The most distinctive feature of this site is a phenylalanine on the target. It sits at the end of a helix beside a cysteine, and the binder's loops gather around it. The target is a putative transposase from the cyanobacterium Planktothrix, possibly just one domain of it; transposases are enzymes that move DNA segments. The binder is a nanobody. A structure prediction model supplies every pose and every binding outcome described here, and none of it has been measured in a lab.

Target sequence: MKRQWEPEELIEQFTLTEAERTLLANKTGASRLGFAVLLKCFCQDAQFPVKKQEIPKSVISYIARQVEVSPSEWHHYSESFNFKESR

Starting nanobody: QVQLQESGGGLVQAGGSLRLSCAASGRTSSIYQMGWFRQAPGKEREFVAAIGVSSGKTYDADSVKGRFAISRDNAKNTVYLQMNSLKPEDTAVYYCAAVDRRYDGGRRRDTIYWGQGTQVTVSS

Computed backbone of the complex, before any changes:
């Protein structure tokens, strides 16, 4: 995933839809933020992260604001978020 | 606008194999990415695997690495999940997902469509 995102790009590519918000209704804290990040990463083909730390802080912060979770909860998300590219 | 129909679920013994299929219909020309998620009873939905429609790149969760393989048949708008070496922990409803990418006035709009799910039960 690229490291620098302009505000317009964040709005365009990382804004949760109402359908996506519905999938989060029963999640809180780190799992709420983590799954929201996962859904938006699933929307990114060539930018799909291999590891949790490859996701820029600006992306995390923008999503965290939308789901009303502190961005610091990202550090507590312990699920296997590591995706590997296979061909 | 996009409908996803899963098939291939069922009951299988541990160590066995299943192949799931997901056929996309409707306005499928804008589908950009497809994948599989799963949800066990009382647990949160989790990512399993994804494939890019144009890129052909595949991604799989660590929990299924080396056991599951996602693939796609471009001619049929169909993705498959080959599941090998199944474990009781793989028991879940498996959901197909597709990302529809459209542009409205030059602005990108991504929509995730979901199938109804197919049950996979792995007995010990």
């Amino acid at each position: 995933m690229k490291r620098q995102w302009e505000p317009e790009e964040l709005i365009e590519q990382f804004t949760l839809t109402e359908a996506e918000r519905t999938l989060l209704a029963n999640k809180t804290g780190a799992s709420r933020l983590g799954f929201a990040v996962l859904l938006k990463c699933f929307c990114q083909d060539a930018q799909f992260p291999v590891k949790k730390q490859e996701i820029p802080k600006s992306v995390i912060s923008y999503i965290a604001r939308q789901v009303e979770v502190s961005p610091s909860e990202w550090h507590h998300y312990s699920e296997s978020f590591n995706f590997k590219e296979s061909r | 606008q996009v409908q996803l129909q899963e098939s291939g679920g069922g009951l299988v013994q541990a160590g066995g194999s299943l192949r799931l299929s997901c056929a996309a219909s409707g306005r499928t020309s804008s589908i950009y990415q497809m994948g599989w998620f799963r949800q066990a009873p009382g647990k949160e939905r989790e990512f399993v695997a994804a494939i890019g429609v144009s890129s052909g790149k595949t991604y799989d969760a660590d929990s299924v690495k080396g056991r599951f393989a996602i693939s796609r048949d471009n001619a049929k708008n169909t993705v498959y999940l080959q599941m090998n070496s199944l474990k009781p922990e793989d028991t879940a409803v498996y959901y197909c997902a597709a990302v529809d990418r459209r542009y409205d006035g030059g602005r990108r709009r991504d929509t995730i469509y979901w199938g109804q799910g197919t049950q996979v039960t792995v007995s010990s």

Residues are numbered sequentially along each chain. The phenylalanine is F42, and its neighbor is C43. In the starting pose, Q33, A50, A97, V99 and I112 of the nanobody all rest on F42. To one side lies a polar and aromatic stretch of the target, D45 to F48 and N82 to S86, which meets CDR2. To the other side are E12 and Q13, which meet CDR3. Each mutant below is compared with the incumbent, the best design so far.

### Mutant 1: G35K and A50R

Q: G35, in CDR1, lightly touches the target's F42, and A50, in CDR2, packs against it. Predict the consequence of G35K plus A50R for target engagement.

A: Probably much weaker engagement. The model finds no pose it trusts, so there are no new contacts to read. A likely reason is that two long, positively charged side chains replace two tiny ones beside a greasy ring. The incumbent stays.

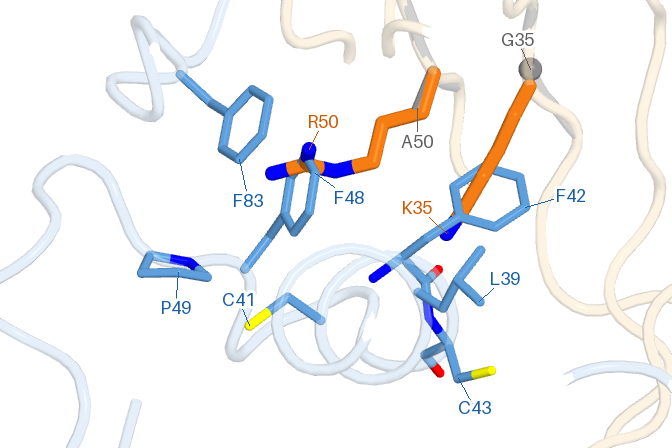
G35K and A50R laid onto the earlier design's pose, near target residues F42, C43 and F48, with old side chains gray, new ones orange and target residues blue. Each close-up shows one of several predicted models, with close polar atoms joined by dashes; some don't hold up in repeat predictions, and the text doesn't count them.

### Mutant 2: Y59H

Q: Y59 closes CDR2. Its side chain hydrogen-bonds to the backbone of the target's D45 and packs on F48, F83 and E85. Is it true that Y59H would leave binding to the target unaffected?

A: Yes, essentially unaffected, by prediction. H59 gives up the hydrogen bond and F83 but still packs on F48 and E85. Histidine is also a flat aromatic, which may be enough here. The incumbent stays.

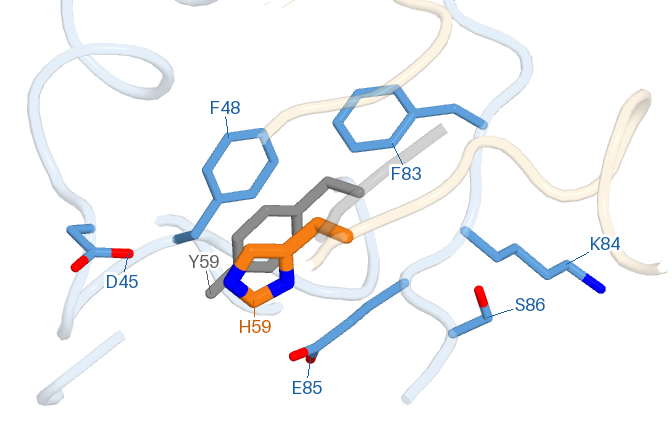
Y59H beside target residues D45, F48, F83 and E85.

### Mutant 3: Y32R, Y59L and D110Y

Q: Y32, in CDR1, packs on the target's D45. Y59 makes the contacts just described, and D110, in CDR3, packs on C43. Is the Y32R, Y59L, D110Y variant worth pursuing for binding?

A: No, it is predicted to bind worse. R32 gains a salt bridge with D45, L59 keeps its packing but not its hydrogen bond, and Y110 still meets C43. Elsewhere, R101 loses its hydrogen bond to the backbone of C43, and R108 lets go of Q13. Those CDR3 losses may outweigh the new salt bridge, though the three edits can't be separated. The incumbent stays.

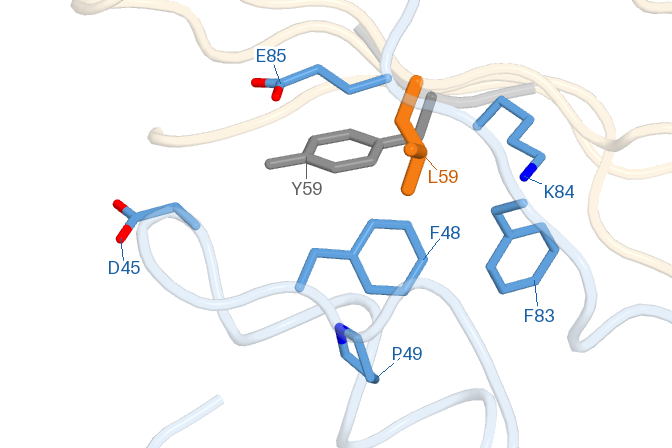
Y59L beside target residues D45, F48, F83 and E85.

### Mutant 4: M34N

Q: M34, in CDR1, only grazes the target's F42. Predict the consequence of M34N for target engagement.

A: Probably no change in engagement. N34 grazes F42 just as its predecessor does. Nearby, T58 picks up R87 while Y59 loses F83. A side chain with so little contact probably has little to lose. The incumbent stays.

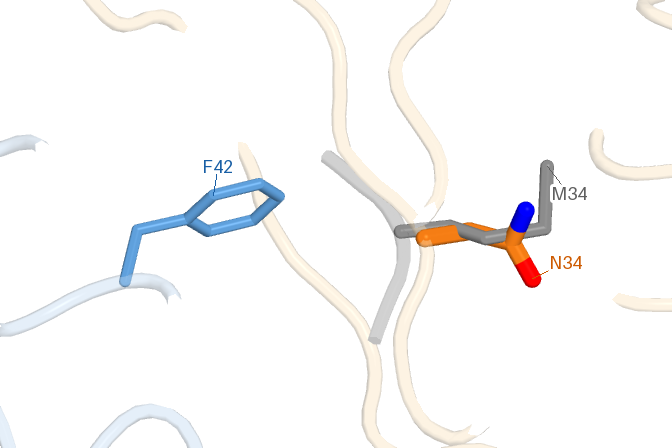
M34N beside target residue F42.

### Mutant 5: V99G

Q: V99, in CDR3, packs on both F42 and C43 of the target. Is it true that V99G would leave binding unaffected?

A: No, binding would be expected to drop. G99 merely brushes F42 and no longer reaches C43, and R101 loses its hydrogen bond to the backbone of C43. Glycine has no side chain to cover the greasy surface that valine covers, which probably explains the result. The incumbent stays.

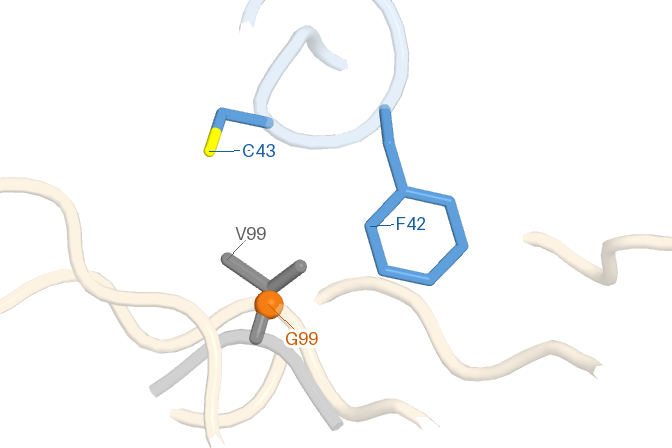
V99G beside target residues F42 and C43.

### Mutant 6: Q33I, G106N and R108Y

Q: Q33, in CDR1, hydrogen-bonds through its side chain to the backbone of the target's F42 and packs on F42 and D45. In CDR3, G106 lightly touches E12, while R108 packs on E12 and Q13, with a backbone hydrogen bond to E12 and a side-chain one to Q13. Is this triple variant worth pursuing for binding?

A: No, it is predicted to bind far worse, with no pose the model trusts. The mutant swaps a polar side chain for a greasy one at 33 and removes a positive charge near E12. Either could hurt, and this trial can't say which does. The incumbent stays.

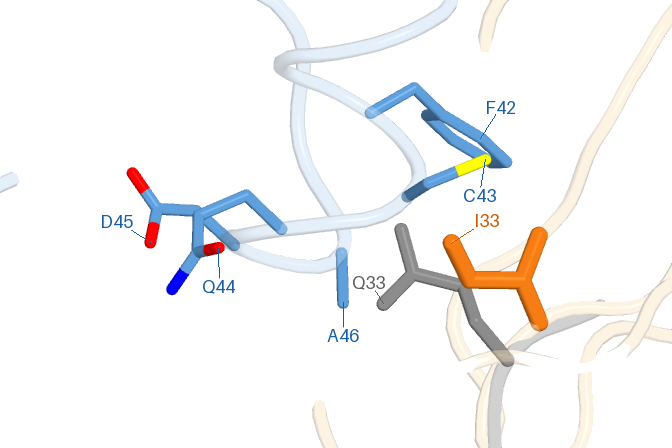
Q33I beside target residues F42, C43 and D45.

### Mutant 7: G106Q and R108F

Q: The same two CDR3 positions change again, G106 with its light touch on the target's E12 and R108 with its hold on E12 and Q13. Predict the consequence of G106Q plus R108F for target engagement.

A: Probably weaker engagement. Q106 finds no lasting contact and F108 only skims E12. R101 loses its bond to the backbone of C43, while T58 gains one to the backbone of K84. Phenylalanine can't offer the charge or hydrogen bonds of arginine in this polar corner, a plausible cause, though G106Q may contribute. The incumbent stays.

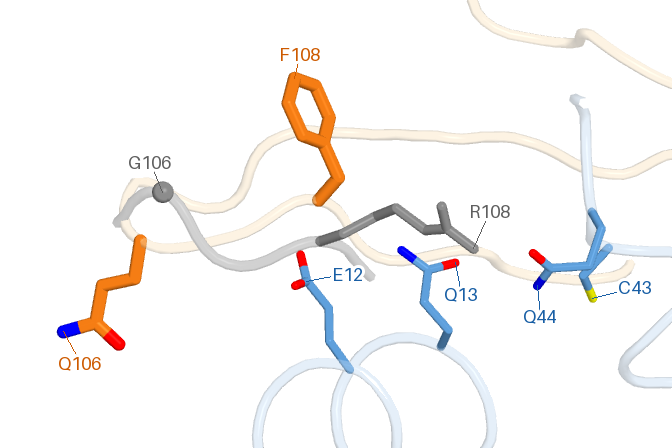
G106Q and R108F beside target residues E12, Q13 and C43.

### Mutant 8: M34D and K57R

Q: M34 still just grazes the target's F42. K57, in CDR2, packs on E85 and forms a salt bridge with it. Is it true that M34D plus K57R would leave binding unaffected?

A: No, binding would be expected to rise. R57 keeps the salt bridge and also reaches A46, while D34 grazes F42 as before. T58 now hydrogen-bonds through its side chain to S86, and D62 hydrogen-bonds to and packs on N82. Arginine keeps lysine's charge with a larger head group, which may help, but the pair shares the credit. Both edits carry forward in the new incumbent.

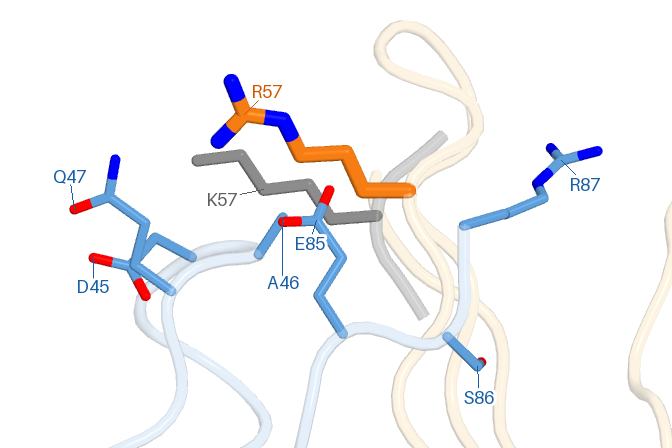
K57R beside target residues A46, E85 and S86.

### Mutant 9: Y32E and G56Y

Q: Y32 packs on the target's D45, and G56, in CDR2, lightly touches R87. Is the Y32E, G56Y variant worth pursuing for binding?

A: Not for binding; the prediction is essentially unchanged. E32 brings a second negative charge close to D45, and Y56 only brushes S86. Q33 loses its bond to the backbone of F42 and R45 loses F35, while F37 gains L39 and E44 gains K27. The gains may offset the losses, but the contacts don't settle it. The incumbent stays.

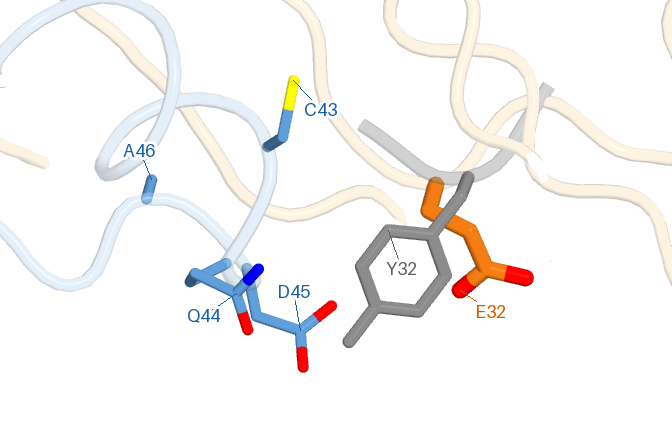
Y32E beside target residues C43, D45 and A46.

### Mutant 10: Q33I

Q: Here Q33I stands alone. In the incumbent, Q33 packs on the target's F42 and hydrogen-bonds to its backbone. Predict the consequence of Q33I for target engagement.

A: Probably much weaker engagement. I33 still packs on F42 and even adds D45, but its side chain can't hydrogen-bond. That is the likeliest cause, though perhaps not all of it, since the previous mutant loses the same bond without a clear penalty. The incumbent stays.

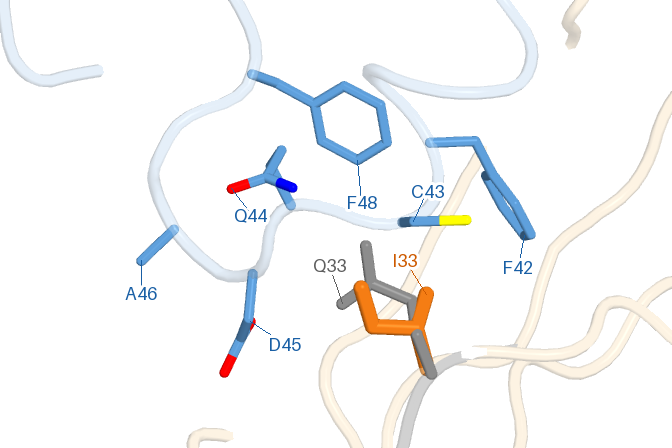
Q33I beside target residues F42, C43 and D45.

### Mutant 11: G35R and Y59F

Q: G35 lightly touches the target's F42. Y59 now hydrogen-bonds to the backbone of A46 and packs on F48 and E85. Is it true that G35R plus Y59F would leave binding unaffected?

A: No, binding would be expected to drop sharply, and the model offers no trustworthy pose. A large charged side chain in place of glycine, beside F42, is the natural suspect, but this pair alone can't prove it. The incumbent stays.

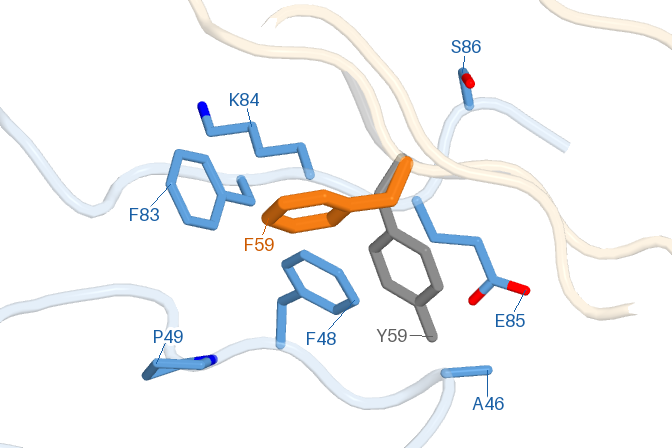
Y59F laid onto the earlier design's pose, near target residues A46, F48 and E85.

### Mutant 12: T58D

Q: T58, in CDR2, is bonded to the target's S86 twice, backbone to backbone and through its side chain. Is the T58D variant worth pursuing for binding?

A: Not for binding; it is predicted to be about the same. D58 keeps both bonds to S86, and E46 no longer sits close to the like-charged E79. One polar side chain apparently stands in for another. The incumbent stays.

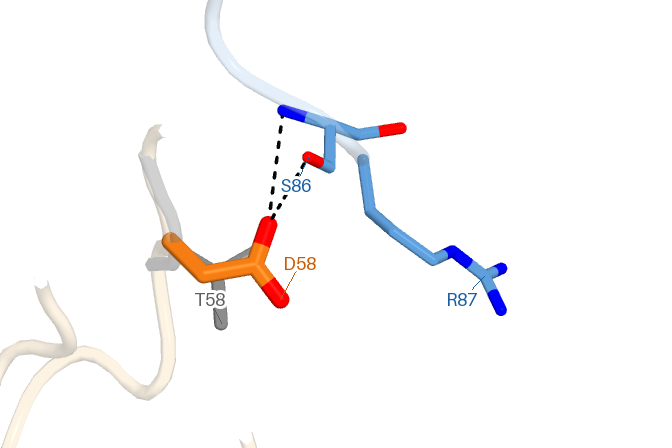
T58D beside target residues S86 and R87.

### Mutant 13: T58V, R107E and D110R

Q: T58 holds the target's S86, R107 in CDR3 lightly touches E12, and D110 packs on C43. Predict the consequence of changing all three for target engagement.

A: Probably weaker engagement. V58 shifts its backbone bond to K84 and loses the side-chain bond to S86. E107 touches nothing steadily, while R110 gains Q13 and a hydrogen bond to the backbone of C43. Placing a negative charge near E12 is one plausible fault, but the edits aren't separated. The incumbent stays.

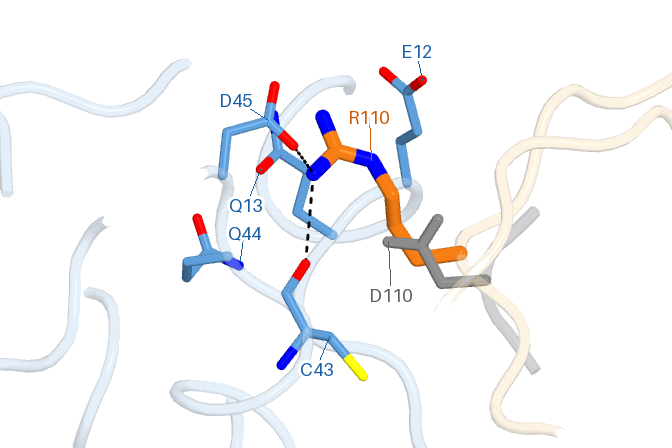
D110R beside target residues E12, Q13 and C43.

### Mutant 14: Y59F

Q: Y59F now comes by itself, on a tyrosine that bonds to the backbone of the target's A46 and packs on F48 and E85. Is it true that this edit would leave binding unaffected?

A: Yes, essentially unaffected, by prediction. F59 loses the hydrogen bond but keeps F48 and E85, and D62 loses its bond to N82. The aromatic ring seems to matter more than the hydroxyl. This also points to G35R as the main fault in mutant 11. The incumbent stays.

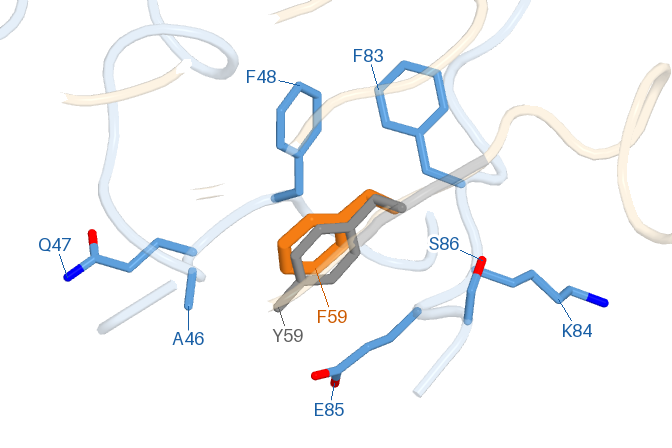
Y59F beside target residues A46, F48 and E85.

### Mutant 15: R57H

Q: R57 packs on the target's A46 and E85 and forms a salt bridge with E85. Is the R57H variant worth pursuing for binding?

A: Not for binding; no real change is predicted. H57 keeps only its packing on E85. Around it, Q33 gains D45, S55 hydrogen-bonds to D45, and Y59 bonds to D45's backbone. These polar gains may make up for the lost salt bridge. The incumbent stays.

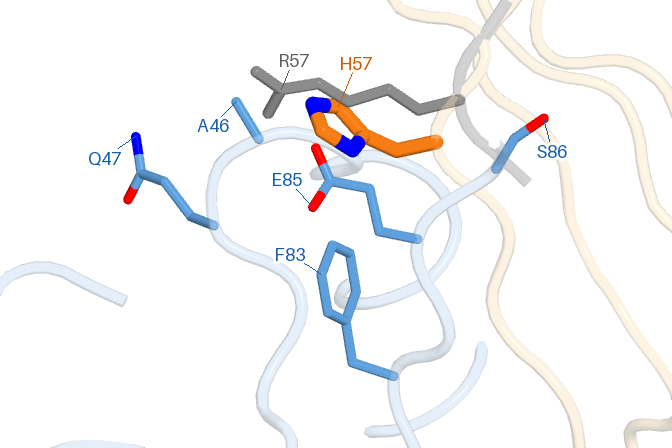
R57H beside target residues A46, E85 and S86.

### Mutant 16: Y32N, R107V and D110V

Q: Y32 packs on the target's D45, R107 lightly touches E12, and D110 packs on C43. Predict the consequence of this triple edit for target engagement.

A: Probably weaker engagement. N32 barely meets D45, V107 touches nothing steadily, and V110 stays on C43. D62 loses its bond to N82 and R108 its backbone bond to E12, while A61 gains F83. Losing a positive charge near E12 may contribute, but no single edit can be blamed. The incumbent stays.

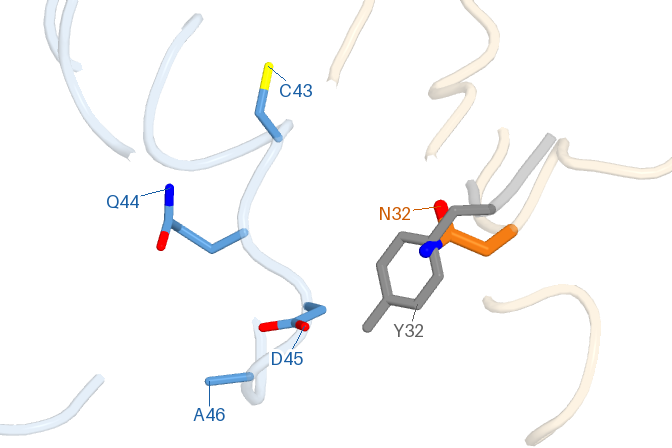
Y32N beside target residues C43, Q44 and D45.

### Mutant 17: V99L and D110L

Q: V99 packs on the target's F42 and C43, and D110 packs on C43. Is it true that V99L plus D110L would leave binding unaffected?

A: No, binding would be expected to fall a long way, with no pose the model trusts. Leucine is bulkier than valine, so crowding around F42 and C43 is possible, but the pair leaves the cause open. The incumbent stays.

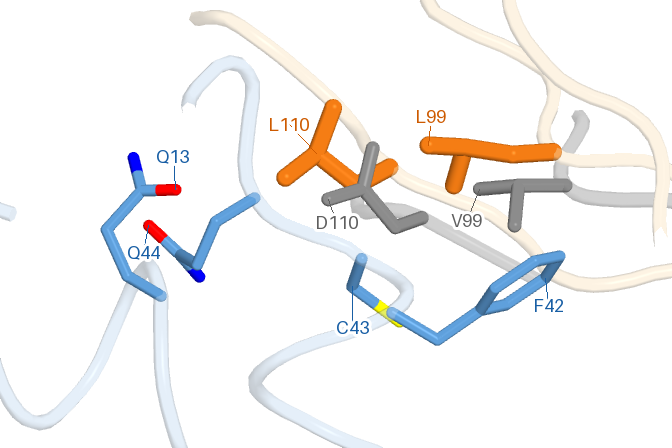
V99L and D110L beside target residues Q13, F42 and C43.

### Mutant 18: D110P

Q: D110 packs on the target's C43. Is the D110P variant, a single edit, worth pursuing for binding?

A: Yes, it is predicted to bind better. P110 still packs on C43, Y32 now reaches C43 too, F37 gains L39, and E44 gains K27. Against that, R101 and R108 lose backbone-directed bonds to C43 and E12, and R57 loses its packing on E85. Proline's stiffness may help hold the loop in shape. D110P joins the incumbent.

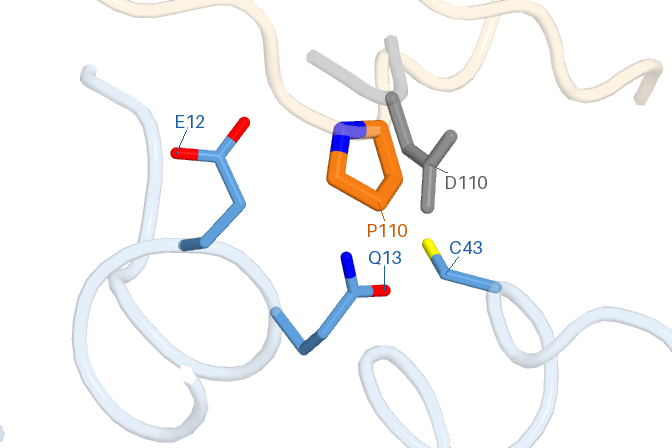
D110P beside target residues E12, Q13 and C43.

### Mutant 19: S29F, Y32S and Q33S

Q: All three edits fall in CDR1. S29 has no steady contact with the target, Y32 packs on C43 and D45 and bonds to C43's backbone, and Q33 packs on F42 and bonds to its backbone. Predict the consequence for target engagement.

A: Probably stronger engagement. S33 keeps the bond to F42's backbone and adds D45, S32 only brushes C43 and D45, and F29 still touches nothing steadily. E44 gains N26 and R108 gains a backbone bond to Q13, while R107 loses a salt bridge with E8 and W114 loses L39. Serine at 33 is small yet still polar, which may suit the spot, but the three edits share the credit. All three carry forward.

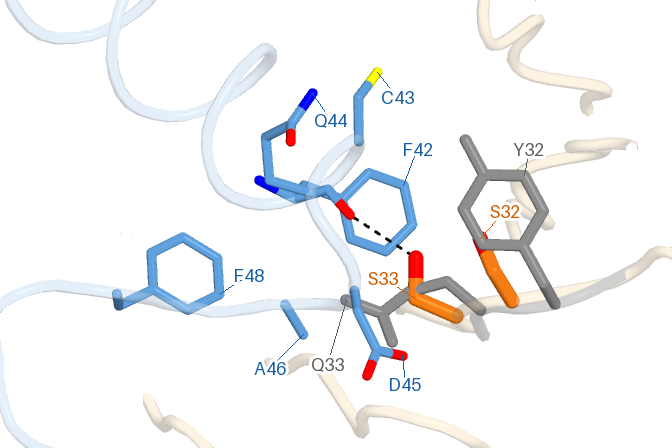
Y32S and Q33S beside target residues F42, C43 and D45.

### The overall best

The last mutant is the best design of the run, predicted to be far better than the start. It carries S29F, Y32S, Q33S, M34D, K57R and D110P.

Final nanobody: QVQLQESGGGLVQAGGSLRLSCAASGRTFSISSDGWFRQAPGKEREFVAAIGVSSGRTYDADSVKGRFAISRDNAKNTVYLQMNSLKPEDTAVYYCAAVDRRYDGGRRRPTIYWGQGTQVTVSS

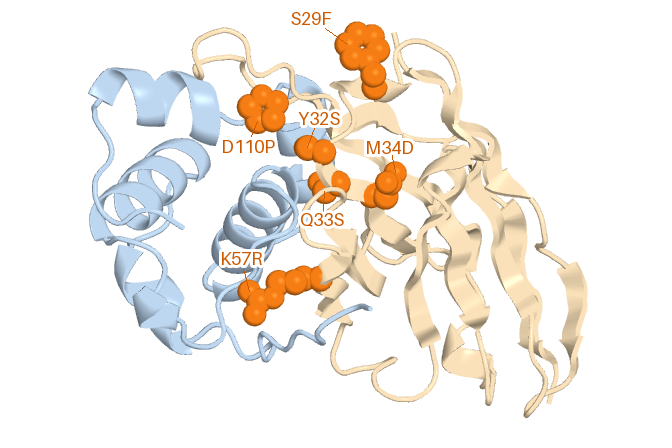
The whole final complex, with the target pale blue, the binder pale orange, and side chains that differ from the start shown as orange spheres.

### What this target wants from a binder

The predictions favor a snug, mostly greasy fit around the target's F42 and C43. In the nanobody, A50, A97, V99 and I112 supply it. V99 looks well sized: glycine is predicted to be worse, and leucine fails in a pair whose blame is shared. Position 33 favors a small or medium polar side chain that can bond to F42's backbone; isoleucine alone is predicted to be costly.

Position 35 is best left as glycine. Both large, charged replacements come with failed predictions, and the case against arginine is the stronger one.

Along CDR2, position 59 favors an aromatic ring against F48, and its hydroxyl seems dispensable. Position 58 tolerates threonine or aspartate. Position 57 accepts arginine or histidine near E85.

In CDR3, the predictions favor proline at 110, against C43. They also favor keeping arginines at 107 and 108 near E12 and Q13, though every replacement there is tested alongside other edits. What to avoid, then, is bulk or charge pressed against F42, a greasy side chain at 33, and lost positive charge near E12.